A Minibinder Against an IS200-like Transposase Domain, Worked Swap by Swap

An exposed phenylalanine on a strand, followed directly by an aspartate and a histidine, marked the centre of the site studied here. It belonged to the target, a transposase IS200-like domain-containing protein from the PVC group of bacteria. The binder was a minibinder of 94 residues. Nothing described below was made or tested in a laboratory: the structures are models, and every effect on binding is a computed prediction.

Target: MKPHPDKPHRLSEIFSYYNPPVYFVTFCTADRKPILSNDSVHQKFCNFSENAIQHGVAIGQYVIMPDHIHCFIRMAPDQTLGTTIRLIKRSLSAAITDPLPHWQPGFFDHLLRHSESYSEKWNYVKNNPVCDGLVRNPDDWPYQGQITEIRY
Starting binder: MSKEEMIETARYLIRKIEELRELIRSGAPEEEVREKYQEFLDEFFRFKFQNPKETKPFIPPFNNEDEPDPLNKYDRNLKEFKRQLEELLEELEQ

The predicted pose of the binder on its target:
């Protein structure tokens, strides 16, 4: 089992001469089935996210809830959210043994224009497991982390 | 946030949705709509984050992955945001 990275990659390691905007992204399982919060899915998410770095996709902080995922993403100009999310879903499906379909079509995205908006969304996201009664402290939720350092 | 403040804010957000959907229907430039849509999202999520228990059922509206027209995407999302806010108002006003 591979946990989320302890030391996230710096953005300069990925985008040496471009600072793309941050997207707040959410996507859900089909019928809100609670099939995502386990070590296998988490390992797949981290492995995909590490490999995505070489393709100009920087996935920052994330939280894997039982039936949906929140994450923050920056991308090189030649990458699209639609393709990125489709590939994430495909990768995670390999770790999901439940019958198809695994995913609700589509995703939610919000382009973040201000540091305050990023902070507000991260505060919400990190507290999702507490608000849902899964843990008492956000740091106790195991299916979370940060792959690339995203600062505004 | 008090119950009365939540009702006021939800109604305000619904009015912003209605204004923005009318702006789309009237043929406003995409850039103007995009800016106002992002401002609405900031306000909507601030409301959601300030009231996590009451807005727990809110599900983000999902974009059609293949929708090529961003104005159609915004309009569908705004319709769904309105539906969720109206459900909240119904619960609060019982």
């Amino acid at each position: 089992m591979k946990p989320h990275p302890d030391k996230p990659h710096r953005l300069s390691e990925i985008f040496s001469y471009y600072n793309p905007p941050v997207y707040f992204v959410t996507f859900c399982t089909a019928d809100r089935k609670p099939i995502l919060s386990n070590d296998s899915v988490h390992q797949k998410f981290c492995n995909f996210s590490e490999n995505a770095i070489q393709h100009g996709v920087a996935i920052g902080q994330y939280v894997i809830m039982p039936d949906h995922i929140h994450c923050f993403i920056r991308m090189a100009p030649d990458q699209t959210l639609g393709t990125t999310i489709r590939l994430i879903k495909r990768s995670l499906s390999a770790a999901i043994t439940d019958p198809l379909p695994h995913w609700q079509p589509g995703f939610f995205d919000h382009l973040l224009r201000h540091s305050e908006s990023y902070s507000e969304k991260w505060n919400y996201v990190k507290n999702n497991p507490v608000c849902d009664g899964l843990v008492r402290n956000p740091d106790d939720w195991p299916y979370q982390g940060q792959i690339t350092e995203i600062r505004y | 946030m008090s119950k009365e403040e939540m009702i006021e804010t939800a109604r305000y957000l619904i009015r912003k949705i209605e204004e923005l959907r009318e702006l789309i229907r009237s043929g406003a430039p995409e850039e103007e709509v995009r800016e106002k849509y992002q401002e609405f999202l900031d306000e909507f999520f601030r409301f959601k984050f300030q009231n996590p228990k009451e807005t727990k059922p809110f599900i983000p509206p999902f974009n059609n992955e293949d929708e090529p027209d961003p104005l159609n995407k915004y309009d569908r999302n705004l319709k769904e945001f309105k539906r969720q806010l109206e459900e909240l108002l119904e619960e609060l006003e019982q």

The phenylalanine was the target's Phe108, with Asp109 and His110 after it. Greasy neighbours included Phe24 and Phe107, while Arg32, Lys89, Arg113 and Lys121 supplied positive charge. The binder met this surface with its second helix and the loop that followed. Each trial altered the baseline, meaning the best design so far, and a swap was carried forward only if the prediction improved.

Trial 1. The swaps were F45Y/F49V, both on helix 2 of the binder. Phe45 had rested against the target's Phe24, Phe108 and Lys121, and Phe49 against Glu120, Lys121 and Tyr124. Following F45Y/F49V, predicted binding to the target was roughly unaltered, and the baseline stayed as it was. Tyr45 kept all three of its predecessor's contacts, whereas Val49 kept only Tyr124. Elsewhere, the binder's Glu35 lost its salt bridge with Arg113, and its Phe62 gained contact with Thr26. Tyrosine probably served at position 45 because it preserves the aromatic ring.

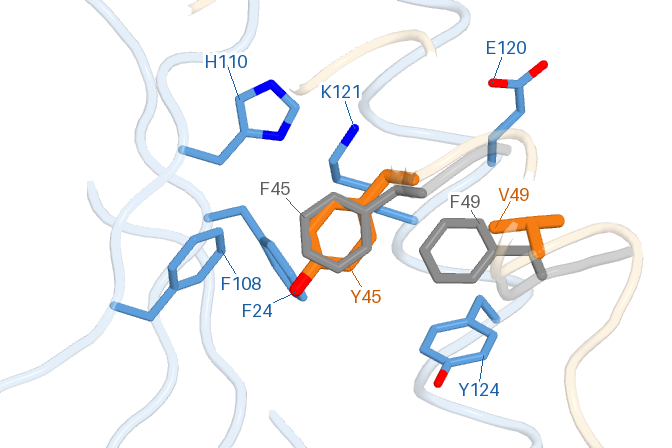
F45Y/F49V near the target's Phe24, Phe108, Lys121 and Tyr124, with the old side chains gray, the new ones orange and the target's residues blue. Each close-up shows one of several predicted models, with close polar atoms joined by dashes; the text counts only contacts that most of the models share.

Trial 2. The swap was P60E, in the binder's loop, where Pro60 had lain against the target's Thr26 and Phe108. The binder bearing P60E was predicted to perform much like the baseline, which was kept. Glu60 still touched Phe108 but not Thr26, a contact that the binder's Phe62 picked up instead. That exchange may have helped to offset the loss.

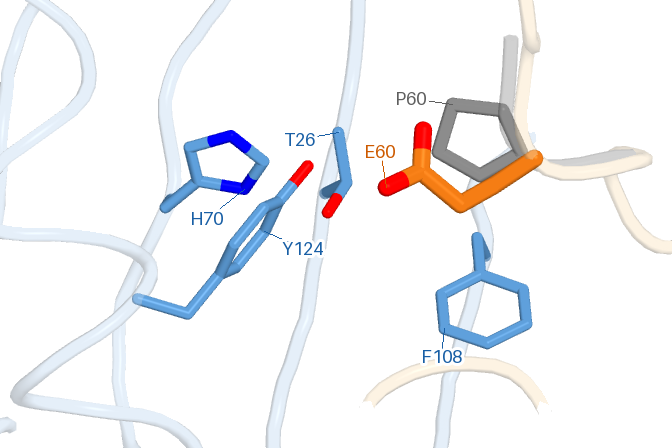
P60E beside the target's Thr26 and Phe108.

Trial 3. The swap was D42H, on helix 2. Asp42 had formed a hydrogen bond to the target's His110 and salt bridges with Arg113 and Lys121. Carrying D42H, the binder was predicted to attach to the target less firmly, so the baseline stood. The model did not settle where His42 would sit, so no contacts can be assigned to it. A likely reason for the decline is the loss of a negative charge facing two positive side chains.

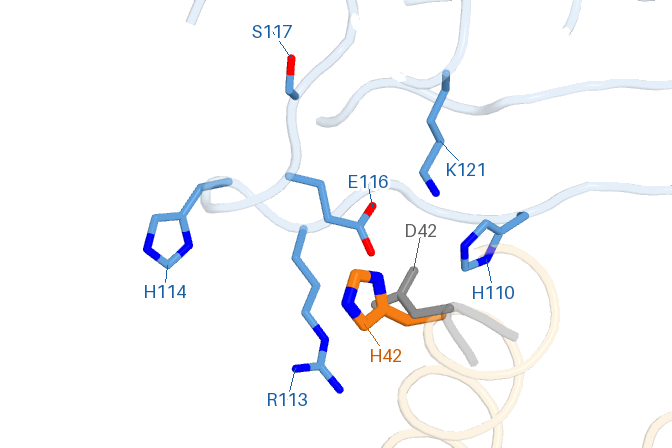
D42H near the target's His110, Arg113 and Lys121.

Trial 4. The swap was N63Y, in the loop. Asn63 had paired backbone to backbone with the target's Phe107 and hydrogen-bonded to Asp109. Following N63Y, predicted binding was about unaltered, and the baseline did not change. Tyr63 kept the hydrogen bond to Asp109 and lay against Phe107, although the backbone pairing was no longer seen. The new aromatic contact perhaps made up for it.

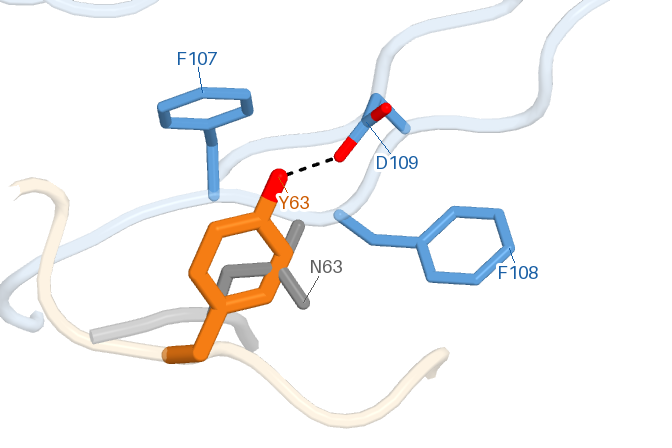
N63Y beside the target's Phe107 and Asp109.

Trial 5. The swap was K48M, on helix 2, where Lys48 had rested against the target's Tyr124. The binder bearing K48M was predicted to perform about like the baseline, which was retained. Met48 lay against the same tyrosine. Both side chains are long and flexible, which may be all that this contact required.

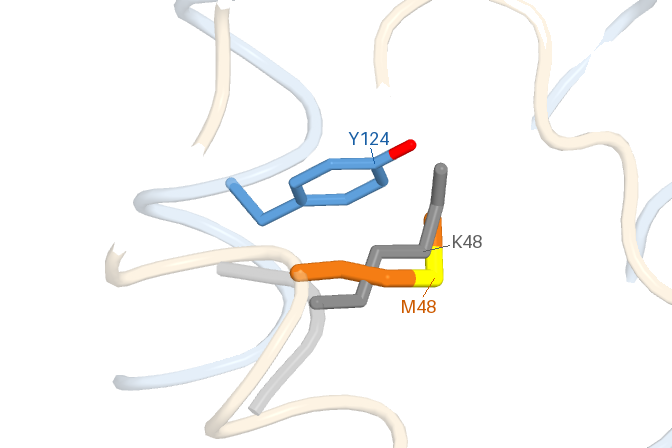
K48M against the target's Tyr124.

Trial 6. The swap was E65H, in the loop, where Glu65 had touched the target's Gly106 and Phe107. Carrying E65H, the binder was predicted to attach with about equal firmness, and the baseline remained. His65 kept Phe107 and lost Gly106. In this baseline Glu65 formed no modelled salt bridge, so giving up its charge may have cost little.

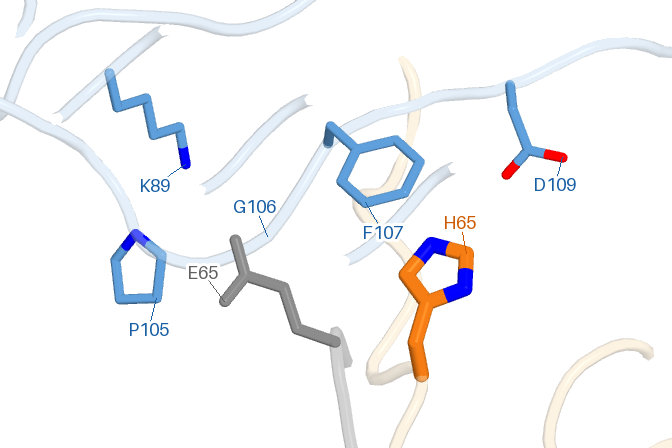
E65H near the target's Gly106 and Phe107.

Trial 7. The swap was F45N, returning to the helix 2 position where Phe45 touched the target's Phe24, Phe108 and Lys121. Following F45N, predicted binding was reduced, and the swap was dropped. The placement of Asn45 was uncertain in the model, so no contacts can be credited to it. Asparagine is small and polar, and probably a poor substitute for an aromatic ring between two phenylalanines. Tyrosine, tried here in Trial 1, had kept that ring.

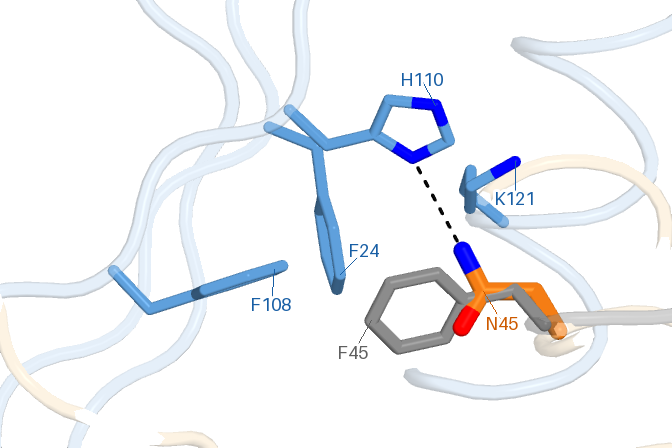
F45N near the target's Phe24, Phe108 and Lys121.

Trial 8. The swap was N64P, in the loop, where Asn64 had made no steady contact with the target. The binder bearing N64P was predicted to outperform the baseline, and it became the new one. Pro64 itself only grazed Gly106. Elsewhere, the backbone of the binder's Gln38 gained a hydrogen bond to His110, and Phe58 reached Thr26 and Phe108, while Phe62 lost Phe108. Proline restricts the backbone, so a steadier loop is a possible reason, though the contacts do not prove it.

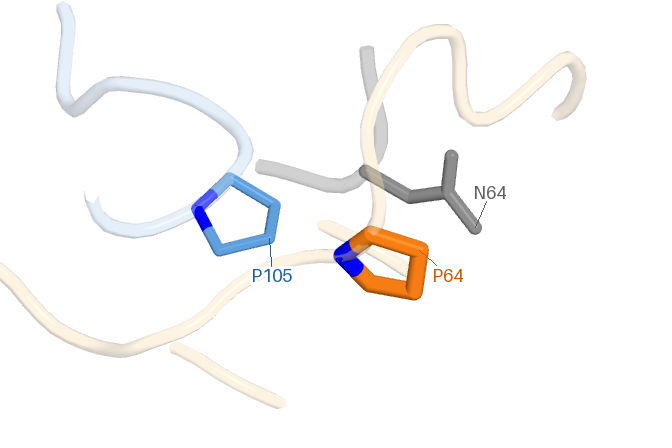
N64P near the target's Pro105.

Trial 9. The swap was I59R, also in the loop, where Ile59 had rested against the target's Arg32. Carrying I59R, the binder was predicted to attach more firmly, and the swap joined N64P in the baseline. Arg59 placed a like charge close to Arg32, which would ordinarily be unfavourable. Elsewhere, the binder's Gln38 and Phe45 came to rest against His110 and Pro60 against Phe108, while Phe58 lost both its contacts and Gln38 its backbone hydrogen bond. These mixed changes do not clearly explain the gain.

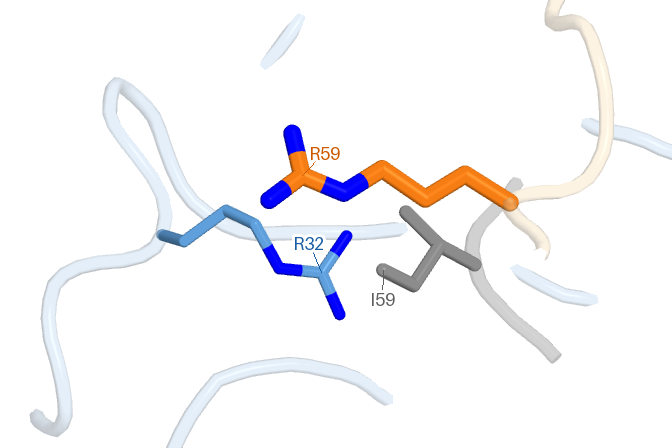
I59R beside the target's Arg32.

Trial 10. The swap was F62L, in the loop. Phe62 now touched the target's Thr26, Phe27, Cys28, Gln104, Gly106, Phe107 and Phe108. Following F62L, predicted binding was enhanced, and leucine was carried forward. Leu62 gave up Thr26 and Phe27 but kept the other five contacts. A smaller greasy side chain evidently still suited this pocket in the model; why it did better than the larger one, the contacts do not show.

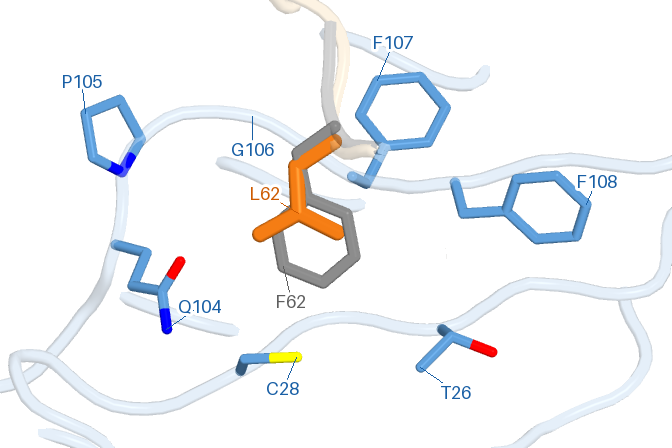
F62L among the target's Cys28, Gln104, Gly106, Phe107 and Phe108.

Trial 11. The swap was E39V, on helix 2, where Glu39 had only brushed the target's Arg113. The binder bearing E39V was predicted to perform about like the baseline, which was kept. Val39 brushed the same arginine. Nearby, the binder's Gln38 lost contacts with His110 and Leu111, and Leu41 lost Phe108, while Phe49 gained Lys121. Because Glu39 had made so slight a contact, there was probably little to lose at that position.

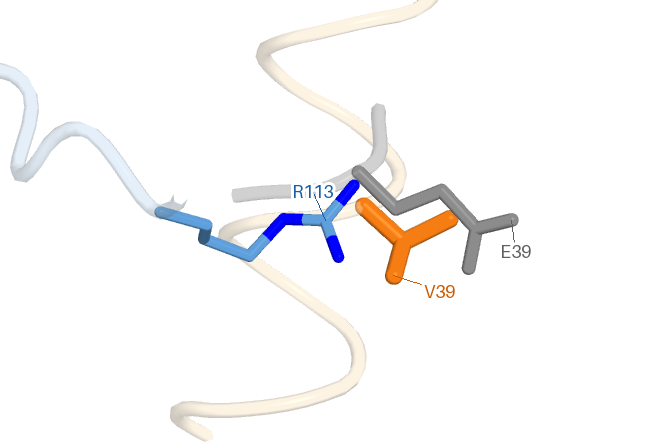
E39V near the target's Arg113.

Trial 12. The swaps were K56A/E65Q, both in the loop. Lys56 had grazed the target's Cys131 and Asp132. Glu65 now did more than it had in Trial 6: it touched Gly82, Gly106 and Phe107, formed a salt bridge with Lys89, and hydrogen-bonded through its side chain to the backbone of Gly106. Carrying K56A/E65Q, the binder was predicted to attach far less firmly, and neither swap was kept. Ala56 made no steady contact, and Gln65 kept only Gly82 and Phe107. Neutral glutamine cannot form a salt bridge with Lys89, a plausible contributor, but the two swaps were not separated.

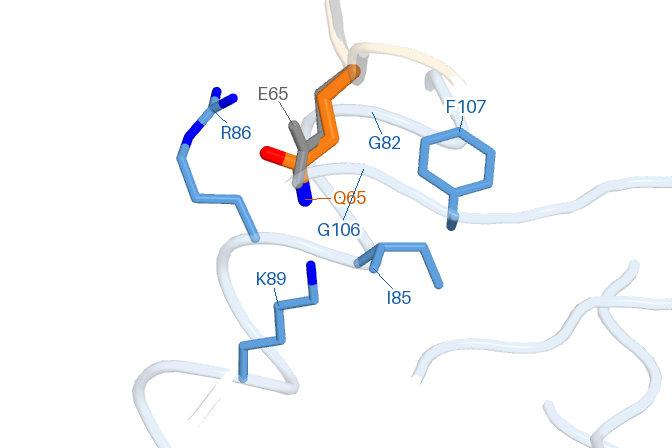
E65Q, one of the two swaps, near the target's Gly82, Lys89, Gly106 and Phe107.

Trial 13. The swaps were Q38A/N63T, on helix 2 and in the loop. Gln38 had hydrogen-bonded to the target's His110 and to the backbone of Leu111, and had touched both of those residues and Arg113. Asn63 had paired backbone to backbone with Phe107. Following Q38A/N63T, predicted binding was enhanced, and both swaps entered the baseline. Ala38 kept contact with Arg113 and hydrogen-bonded to His110 through its backbone; Thr63 kept the pairing with Phe107. Position 38 thus made fewer contacts, so the contacts do not explain the gain, nor can it be assigned to either swap.

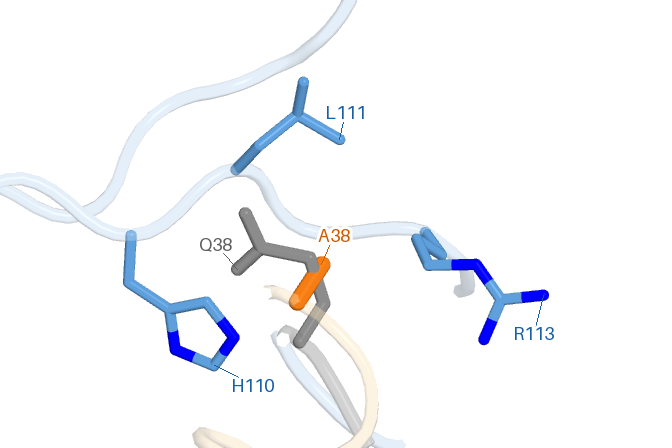
Q38A, one of the two swaps, near the target's His110, Leu111 and Arg113.

Trial 14. The swaps were T63F/E65V, both in the loop. Thr63 had paired with the backbone of the target's Phe107. Glu65 had touched Gly82, Arg86, Gly106 and Phe107, bridged to Lys89, and hydrogen-bonded to the backbone of Gly106. The binder bearing T63F/E65V was predicted to underperform the baseline, which was left unchanged. Phe63 kept the backbone pairing, but Val65 retained only Gly82 and Phe107. Valine has no charge to offer Lys89, which may have contributed, though the pair was tried only together.

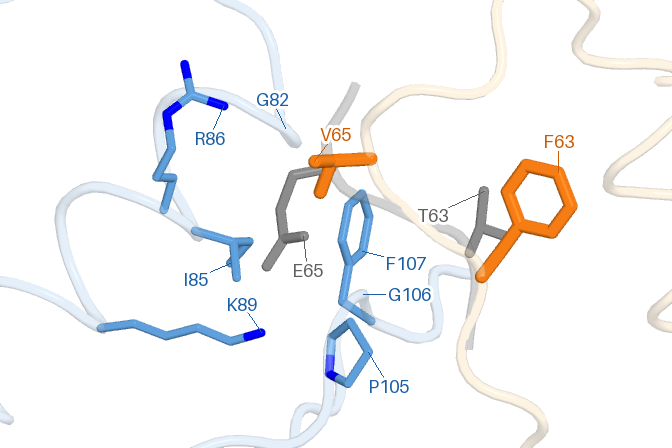
T63F/E65V near the target's Gly82, Arg86, Lys89, Gly106 and Phe107.

Trial 15. The swap was E35F, on helix 2, where Glu35 had formed a salt bridge with the target's Arg113. Carrying E35F, the binder was predicted to attach with about equal firmness, and the baseline was kept. Phe35 lay against the same arginine. An aromatic ring can rest favourably on an arginine side chain, which may have balanced the lost salt bridge.

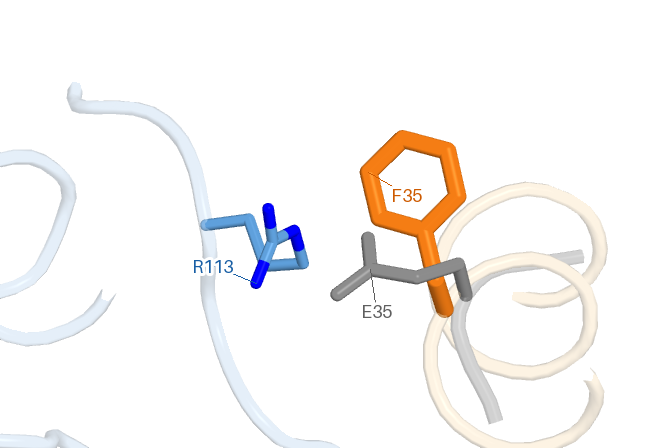
E35F beside the target's Arg113.

The best design overall was therefore the one reached in Trial 13, which combined Q38A, I59R, F62L, N63T and N64P. It was predicted to bind far better than the starting binder.

Final binder: MSKEEMIETARYLIRKIEELRELIRSGAPEEEVREKYAEFLDEFFRFKFQNPKETKPFRPPLTPEDEPDPLNKYDRNLKEFKRQLEELLEELEQ

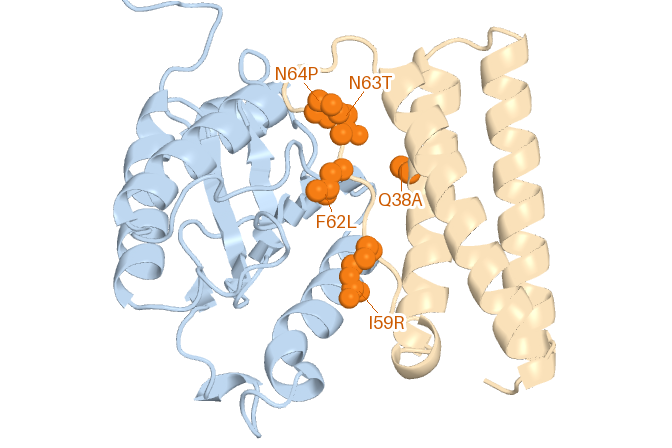
The whole final complex, with the target pale blue, the binder pale orange, and the side chains that differ from the start shown as orange spheres.

The predictions favored a binder that answers this site's greasy centre and its positive rim separately. At the centre, position 45 called for an aromatic side chain against Phe24 and Phe108: tyrosine was tolerated alongside F49V, while asparagine was not. Position 62 favored leucine over phenylalanine. At the rim, position 42 favored aspartate near His110 and Lys121, and histidine there was best avoided. Glutamate at 65 looked valuable once it bridged to Lys89; histidine had been tolerated before that bridge appeared, and both later losses of the acid came with a second swap, so some doubt remains. In the loop, proline at 64 and arginine at 59 were favored, the latter despite Arg32 and without a clear reason. Alanine at 38 and threonine at 63 were favored only as a pair. Positions 35, 39, 48 and 60 each accepted the one replacement tried, which makes them reasonable places to vary, whereas polar, uncharged replacements at 45, and the loss of negative charge at 42 or 65, were the changes to avoid.